Designing a minibinder for a parabasalid eIF4E family protein

A methionine sits on a helix at the heart of this binding site, with aromatic and charged residues nearby. The target is a eukaryotic initiation factor 4E family protein from Parabasalia, possibly just one domain of it. Every structure and binding outcome described here is computed, not measured.

Target sequence: MFYRAPGSKAADNYEKNIHTLGSFNTIEEFWSIYSHLKRPNDLEPPTDYHLFRNGIRAIWEDQDNVKGGKWIIRLKKGLGSYYWERLIMALIGEQFPVDALGAVISVRYPEDIISLWNRTASDDKVRHEICRALCSALELPPDTKLEYKQHYDAVRDHSSFRNTVIYQAGTDEPFEIPQKKVGNGKK

The starting binder has 65 residues and two helices: MLLFGKNYKKNKKEFQKLLKKFFKKYDEFYKKTGGKIESPEDDPEYREIFEEFFRDALELIKKSQ

The predicted pose of the binder on its target:
């Protein structure tokens, strides 16, 4: 499923304004949709593209997403189309486990943001596997930071940055960057 | 059927080879054009890079069935 959404505003922002661009079950159907879309670099901020498994919406309240989370990579302007296309080709190219649900590119100022959503935020093994796949598929520079956020934690805390796990792509393997010790409490 | 990890365990390595071939051509195209691609419909070289991957991926799927 391909979607286009406006950039989020505070209140009542997502379901009313999410536009379905098309559904696909085959590679041919994917290409017939994507080959006619503006690339992310040509979109006016704020705008999102969503690429998700059929039957799954890029809505954190959805039952498929409520226990999930996302890997987040921030991109300098101009890089969005390149990394977005690498990511979606890796998704359809079987480089991610089935726990990967979809991807979002958020066209913003001063940065674009790509994210990959997964079903099971509490599964540390699959989260790390997805992080490795992201670093490999995107060929991220070693100093690139990747952030992981649980959907539930972001909503509950009202602070999307407090319980973020931060990784660096590294040369061979991504590794966790130690944070100041605030989140030693809960999981 | 389109894939989102359904063949991850079976065919990841074969798909990885196809993707490396795609990314090599994609990166060469990006360097040559400076990333300035006006329209996928109007750039046959850009289209062919994707369409080659899609043809090869379809053959791989057929062989795995």
């Amino acid at each position: 499923m391909f979607y286009r959404a406006p950039g989020s505003k505070a209140a009542d922002n997502y379901e009313k304004n999410i536009h379905t661009l098309g559904s696909f079950n085959t590679i041919e159907e994917f290409w017939s949709i994507y080959s006619h879309l503006k690339r992310p670099n040509d979109l006016e901020p704020p705008t999102d593209y969503h690429l998700f498994r059929n039957g799954i919406r890029a809505i954190w309240e959805d039952q498929d997403n409520v226990k999930g989370g996302k890997w987040i990579i921030r991109l300098k302007k101009g890089l969005g189309s390149y990394y977005w296309e690498r990511l979606i080709m890796a998704l359809i190219g079987e480089q991610f486990p089935v726990d990967a649900l979809g991807a979002v590119i958020s066209v913003r100022y001063p940065e674009d943001i790509i994210s990959l959503w997964n079903r099971t935020a509490s599964d540390d093994k699959v989260r790390h596997e997805i992080c490795r796949a992201l670093c490999s598929a995107l060929e991220l520079p070693p100093d690139t930071k990747l952030e992981y956020k649980q959907h539930y934690d972001a909503v509950r805390d009202h602070s999307s940055f407090r319980n973020t796990v931060i990784y660096q792509a590294g040369t061979d393997e991504p590794f966790e960057i130690p944070q100041k010790k605030v989140g030693n409490g809960k999981k | 059927m389109l894939l989102f990890g359904k063949n991850y365990k079976k065919n990841k390595k074969e798909f990885q080879k196809l993707l490396k071939k795609f990314f090599k051509k994609y990166d060469e195209f990006y360097k040559k054009t400076g990333g300035k691609i006006e329209s996928p419909e109007d750039d046959p070289e850009y289209r062919e890079i994707f369409e080659e991957f899609f043809r090869d991926a379809l053959e791989l799927i057929k062989k795995s069935q």

Each mutant is compared with the parent sequence, meaning the best design so far. Mutated positions always belong to the binder.

1. Problem: What are F to P at position 23 and F to Y at position 54 likely to do to binding? Solution: Likely diminish it greatly. In the parent, F23 in helix 1 rests on target R86, and F54 in helix 2 nestles among target I27, F30, W31, M89 and I92. The mutant finds no reliable pose. Proline may break the helix, or tyrosine's hydroxyl may suit the greasy patch poorly.

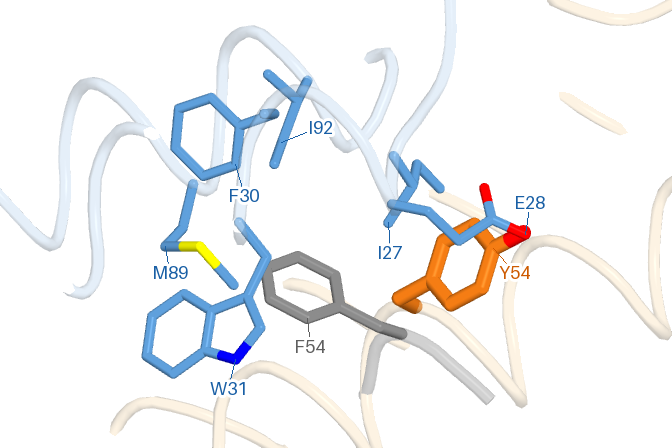
F to Y at position 54, overlaid on the parent's pose near target I27, F30, W31, M89 and I92, with the old side chain gray, the new one orange and target residues blue. Dashes in these pictures mark polar contacts in a single prediction; the text goes by what most predictions agree on, which may be fewer bonds.

2. Problem: How does a mutant with L to F at position 3, K to R at 12, F to L at 15 and Q to K at 16 compare? Solution: It probably outperforms the parent. Position 3, in the opening loop, moves from target E94 to I92, a natural partner for a ring. In helix 1, R12 hydrogen-bonds to the backbone of target E94 and Q95 and adds a salt bridge to E129. Positions 15 and 16 keep their partners. No single mutation can take the credit, and all four carry forward.

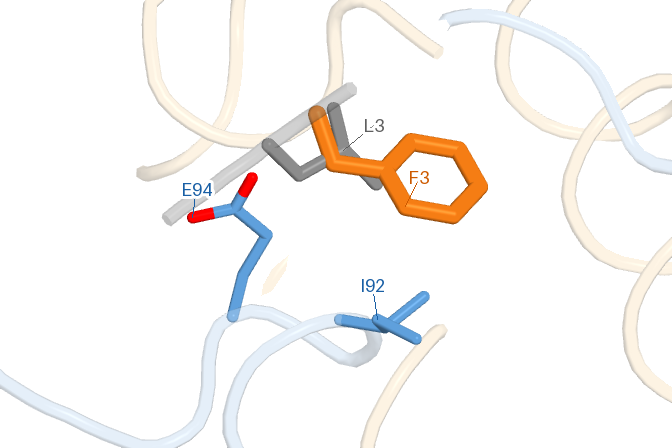
L to F at position 3, with target I92 and E94.

3. Problem: Is binding worse with F to L at position 3, R to K at 12, K to Q at 16 and Y to F at 26? Solution: Yes, it is predicted to be worse. L3 still reaches target I92, but K12 loses arginine's hydrogen bonds and salt bridge. F26, in helix 1, lacks the hydroxyl that bonded to target E85. Those lost polar links plausibly explain the drop, and the parent stays.

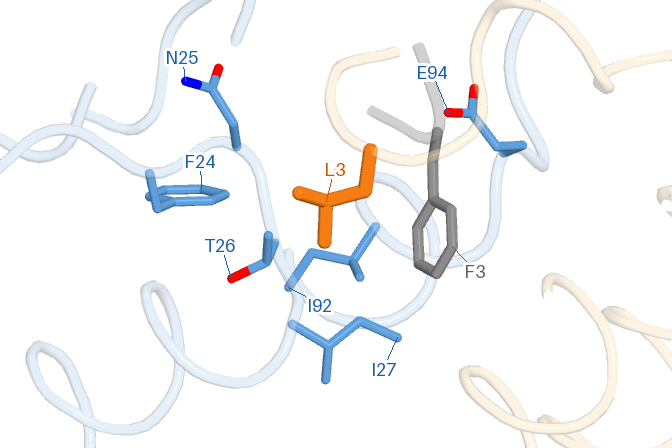
F to L at position 3, with target F24, I27, I92 and E94.

4. Problem: What are L to M at position 19 and E to I at 51 likely to do? Solution: Likely weaken binding. M19 in helix 1 keeps leucine's partners, target M89, A90 and Q95. I51 in helix 2 touches target I27 but cannot make glutamate's hydrogen bond to W31, which may be the cost. Neither mutation is kept.

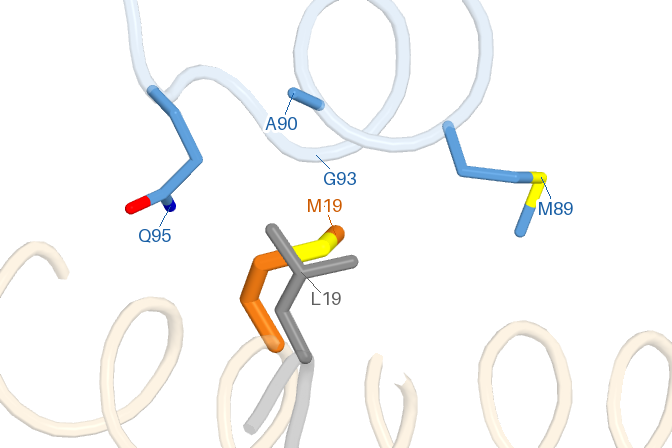
L to M at position 19, with target M89, A90, G93 and Q95.

5. Problem: How do K to R at position 9 and F to Y at 23 affect the binder? Solution: It probably matches the parent, which stays. Position 9, in helix 1, makes no lasting target contact with either residue. Y23 keeps the ring against target R86 and A137 and adds a hydrogen bond to the R86 backbone, with no evident net gain.

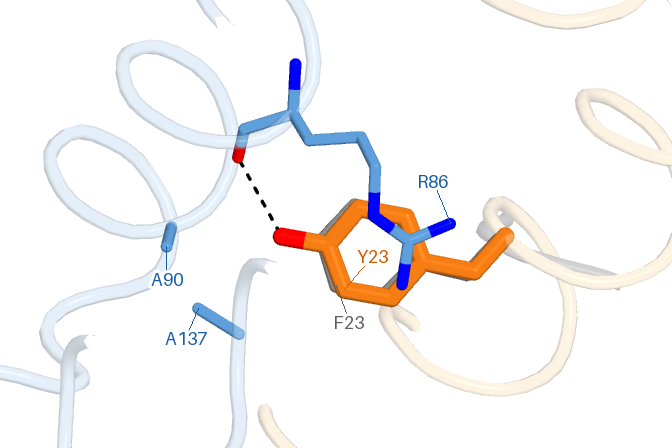
F to Y at position 23, with target R86, A90 and A137.

6. Problem: Does the mutant with L to Y at position 19 and F to Y at 54 bind worse? Solution: Yes, far worse in the prediction. Y19 retains leucine's contacts, but Y54 holds only target I27, letting go of F30, M89 and I92. The patch may reject a hydroxyl, though extra bulk at 19 could also contribute. The parent stays.

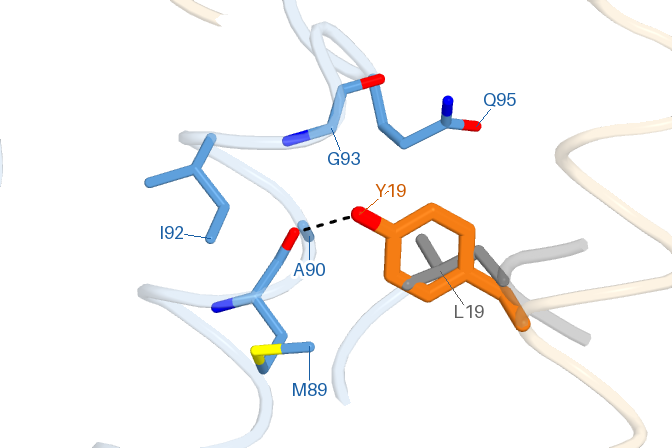
L to Y at position 19, with target M89, A90, I92, G93 and Q95.

7. Problem: What should we expect from M to E at position 1, F to L at 3, R to K at 12 and F to A at 29? Solution: Likely much weaker binding. L3 touches target F24, I27 and I92, while K12 again only grazes E94 and Q95. Positions 1 and 29 make no steady target contact before or after, so contacts explain the size of the drop poorly. Perhaps F29 supports the binder's own fold. Nothing is kept.

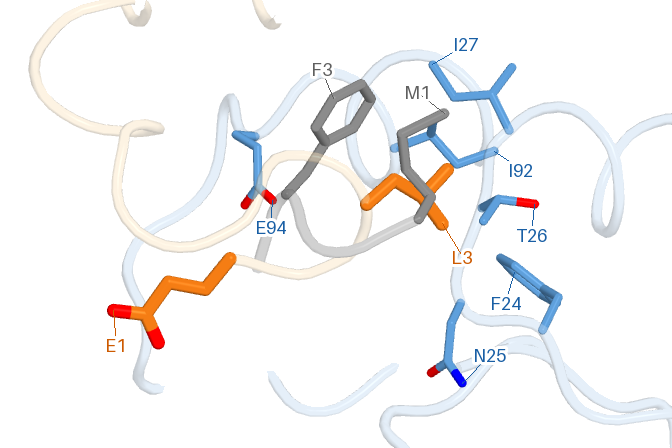
F to L at position 3 and M to E at 1, with target F24, I27, I92 and E94.

8. Problem: How does the binder fare with F to A at position 3, F to V at 4, F to Q at 23 and F to Y at 54? Solution: It probably falls far below the parent, which stays. No dependable pose emerges. F3, F4 and F54 all lean on target I92 in the parent, so changing them together plausibly undermines that hydrophobic cluster. Q23 also removes the ring beside target R86.

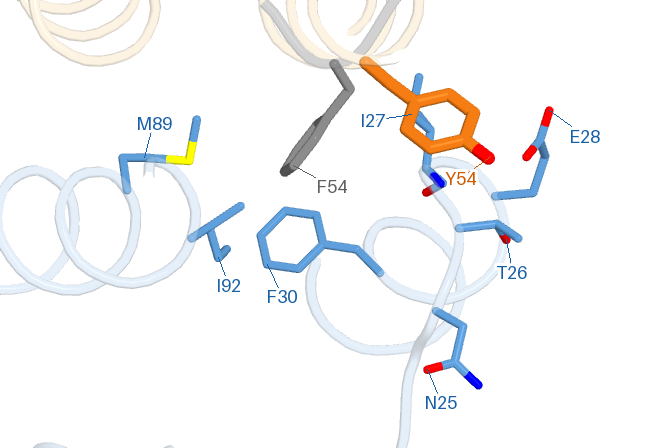
F to Y at position 54, overlaid on the parent's pose near target I27, F30, M89 and I92.

9. Problem: Is binding worse with F to M at position 23, R to Y at 47, F to W at 54 and R to K at 55? Solution: Yes, it is predicted to be much worse. M23 loses target A137. In helix 2, Y47 keeps target W31 and adds I27, K55 makes no lasting contact, and W54 leaves M89 for F24 and T26. Binder E41 and E51 lose their hydrogen bonds to target H36 and W31. The larger ring may misalign the helix, and the parent stays.

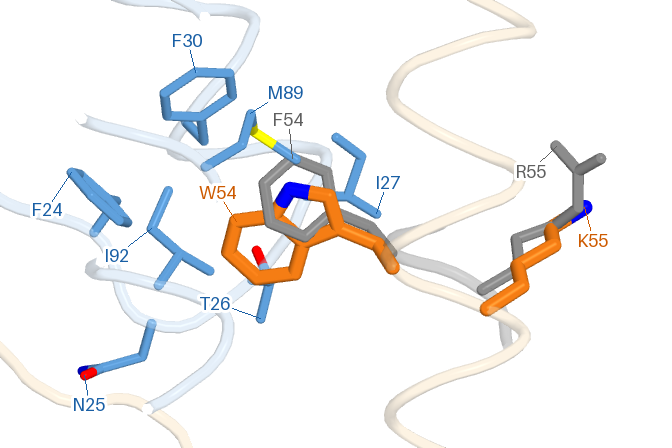
F to W at position 54 and R to K at 55, with target F24, T26, I27, F30, M89 and I92.

10. Problem: What are L to F at position 15 and I to M at 37 likely to do to binding? Solution: Likely little, so the parent stays. F15 keeps target G93 but drops E94. M37, in the loop between the helices, trades target R39 for S81 and Y82. Both positions seem to tolerate these hydrophobic swaps, unless their effects cancel.

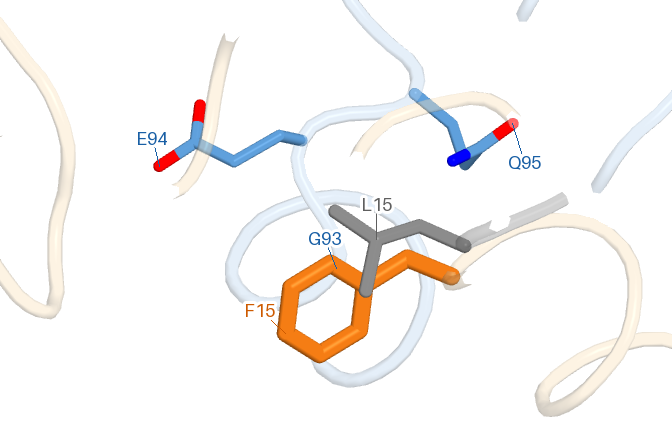
L to F at position 15, with target G93, E94 and Q95.

11. Problem: How do F to L at position 23 and S to D at 39 compare with the parent? Solution: The mutant probably underperforms it badly and is dropped. L23 keeps target R86 but loses A137. In the connecting loop, S39 brushes target S35, whereas D39 has no steady partner. The hydrogen bonds to target H36 and W31 vanish too. Either the missing ring or a new negative charge near binder E41 could be responsible.

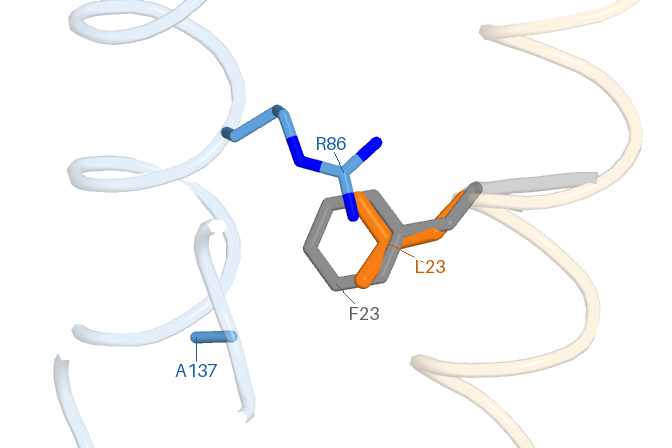
F to L at position 23, with target R86 and A137.

12. Problem: Does binding suffer with F to L at position 3, F to N at 4, F to R at 53 and F to K at 54? Solution: Yes, severely, according to the model, which finds no convincing pose. The parent's rings cover target I92 and M89, with F53 resting on the latter. Polar and charged replacements presumably cover this greasy surface poorly. The parent stays.

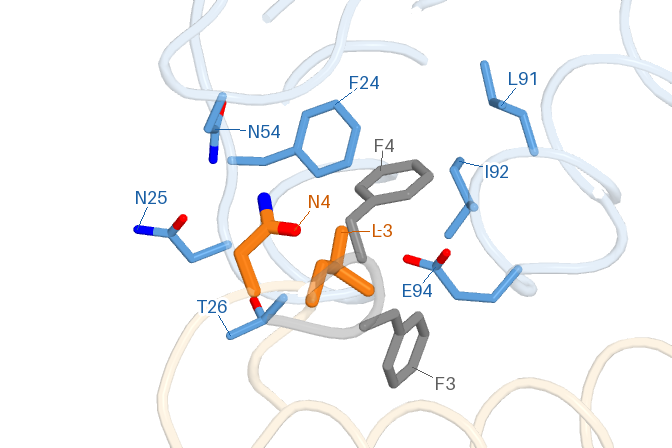
F to L at position 3 and F to N at 4, with target F24, N25, T26, L91, I92 and E94.

13. Problem: What are F to H at position 3 and F to Y at 22 likely to do? Solution: Likely reduce binding sharply. H3 leaves target I92 and only skims N25 and T26. Y22, in helix 1, nearly loses target M89, and the whole pose shifts. Both rings become more polar, which may loosen their hold on nonpolar partners. Neither is kept.

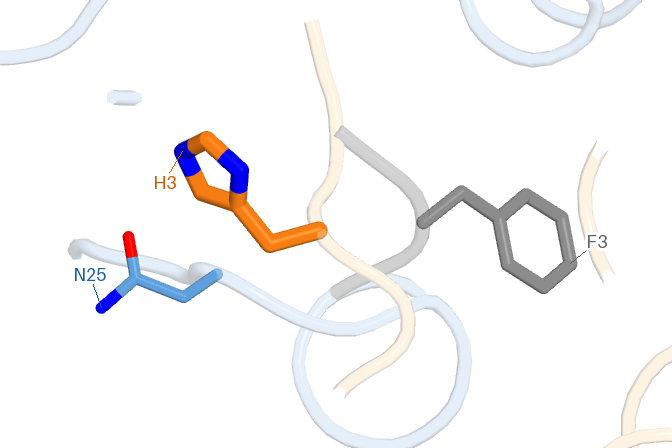
F to H at position 3 near target N25, with the parent overlaid on the mutant's pose.

14. Problem: How does a mutant with M to Q at position 1, R to W at 12, R to W at 47 and F to N at 50 compare? Solution: It probably performs far worse, and the parent stays. No pose is trustworthy. Tryptophan cannot reproduce R12's salt bridge, and asparagine is a small, polar substitute for F50, which lies against target W31, E85 and M89 from helix 2. W47 might also crowd target W31.

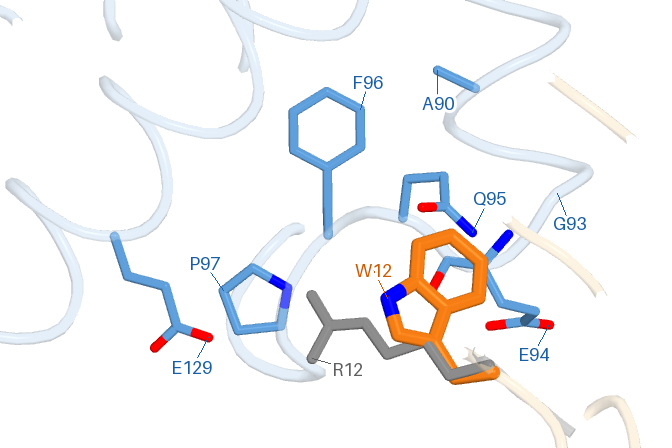
R to W at position 12, overlaid on the parent's pose near target E94, Q95, F96, P97 and E129.

15. Problem: Is binding worse with K to R at position 9 and L to A at 58? Solution: No, it is predicted to be better, and both mutations carry forward. Where lysine has no steady partner, R9 forms a salt bridge with target E94, hydrogen-bonds to the F96 backbone and touches V98. A58, in helix 2, largely withdraws from target I27, while binder F3 gains target F52 and F4 gains F24 and N25. Since R9 is idle in mutant 5, the smaller A58 may let this end of the binder resettle, but that is an inference.

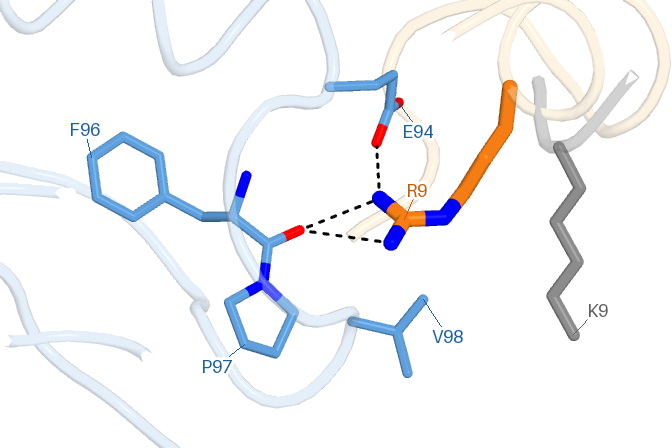
K to R at position 9 near target E94, F96, P97 and V98, with the parent overlaid on the mutant's pose.

Mutant 15 is the best design overall, with a confidently modelled interface and better predicted binding than the start: MLFFGKNYRKNRKELKKLLKKFFKKYDEFYKKTGGKIESPEDDPEYREIFEEFFRDAAELIKKSQ

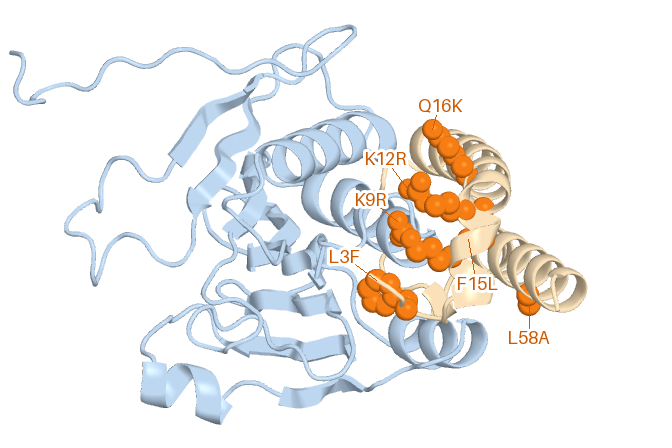
The final complex, with the target pale blue, the binder pale orange and side chains that differ from the start as orange spheres.

So what does this target want? The predictions favor phenylalanines at binder positions 3, 4, 22, 50, 53 and 54, covering the hydrophobic surface around target F24, I27, F30, W31, M89 and I92. Position 23 appears to prefer F or Y against target R86. Around that core, the favored design uses arginines at 9 and 12 to engage the target's E94 loop, Y26 to hydrogen-bond to target E85, and E51 to hydrogen-bond to target W31. Alanine at 58 works alongside R9.

The predictions argue against polar or charged replacements in the core, proline in helix 1, and giving up R12. Every mutant that alters F54 fares far worse, although each carries other mutations too, so these preferences rest on combinations rather than isolated tests.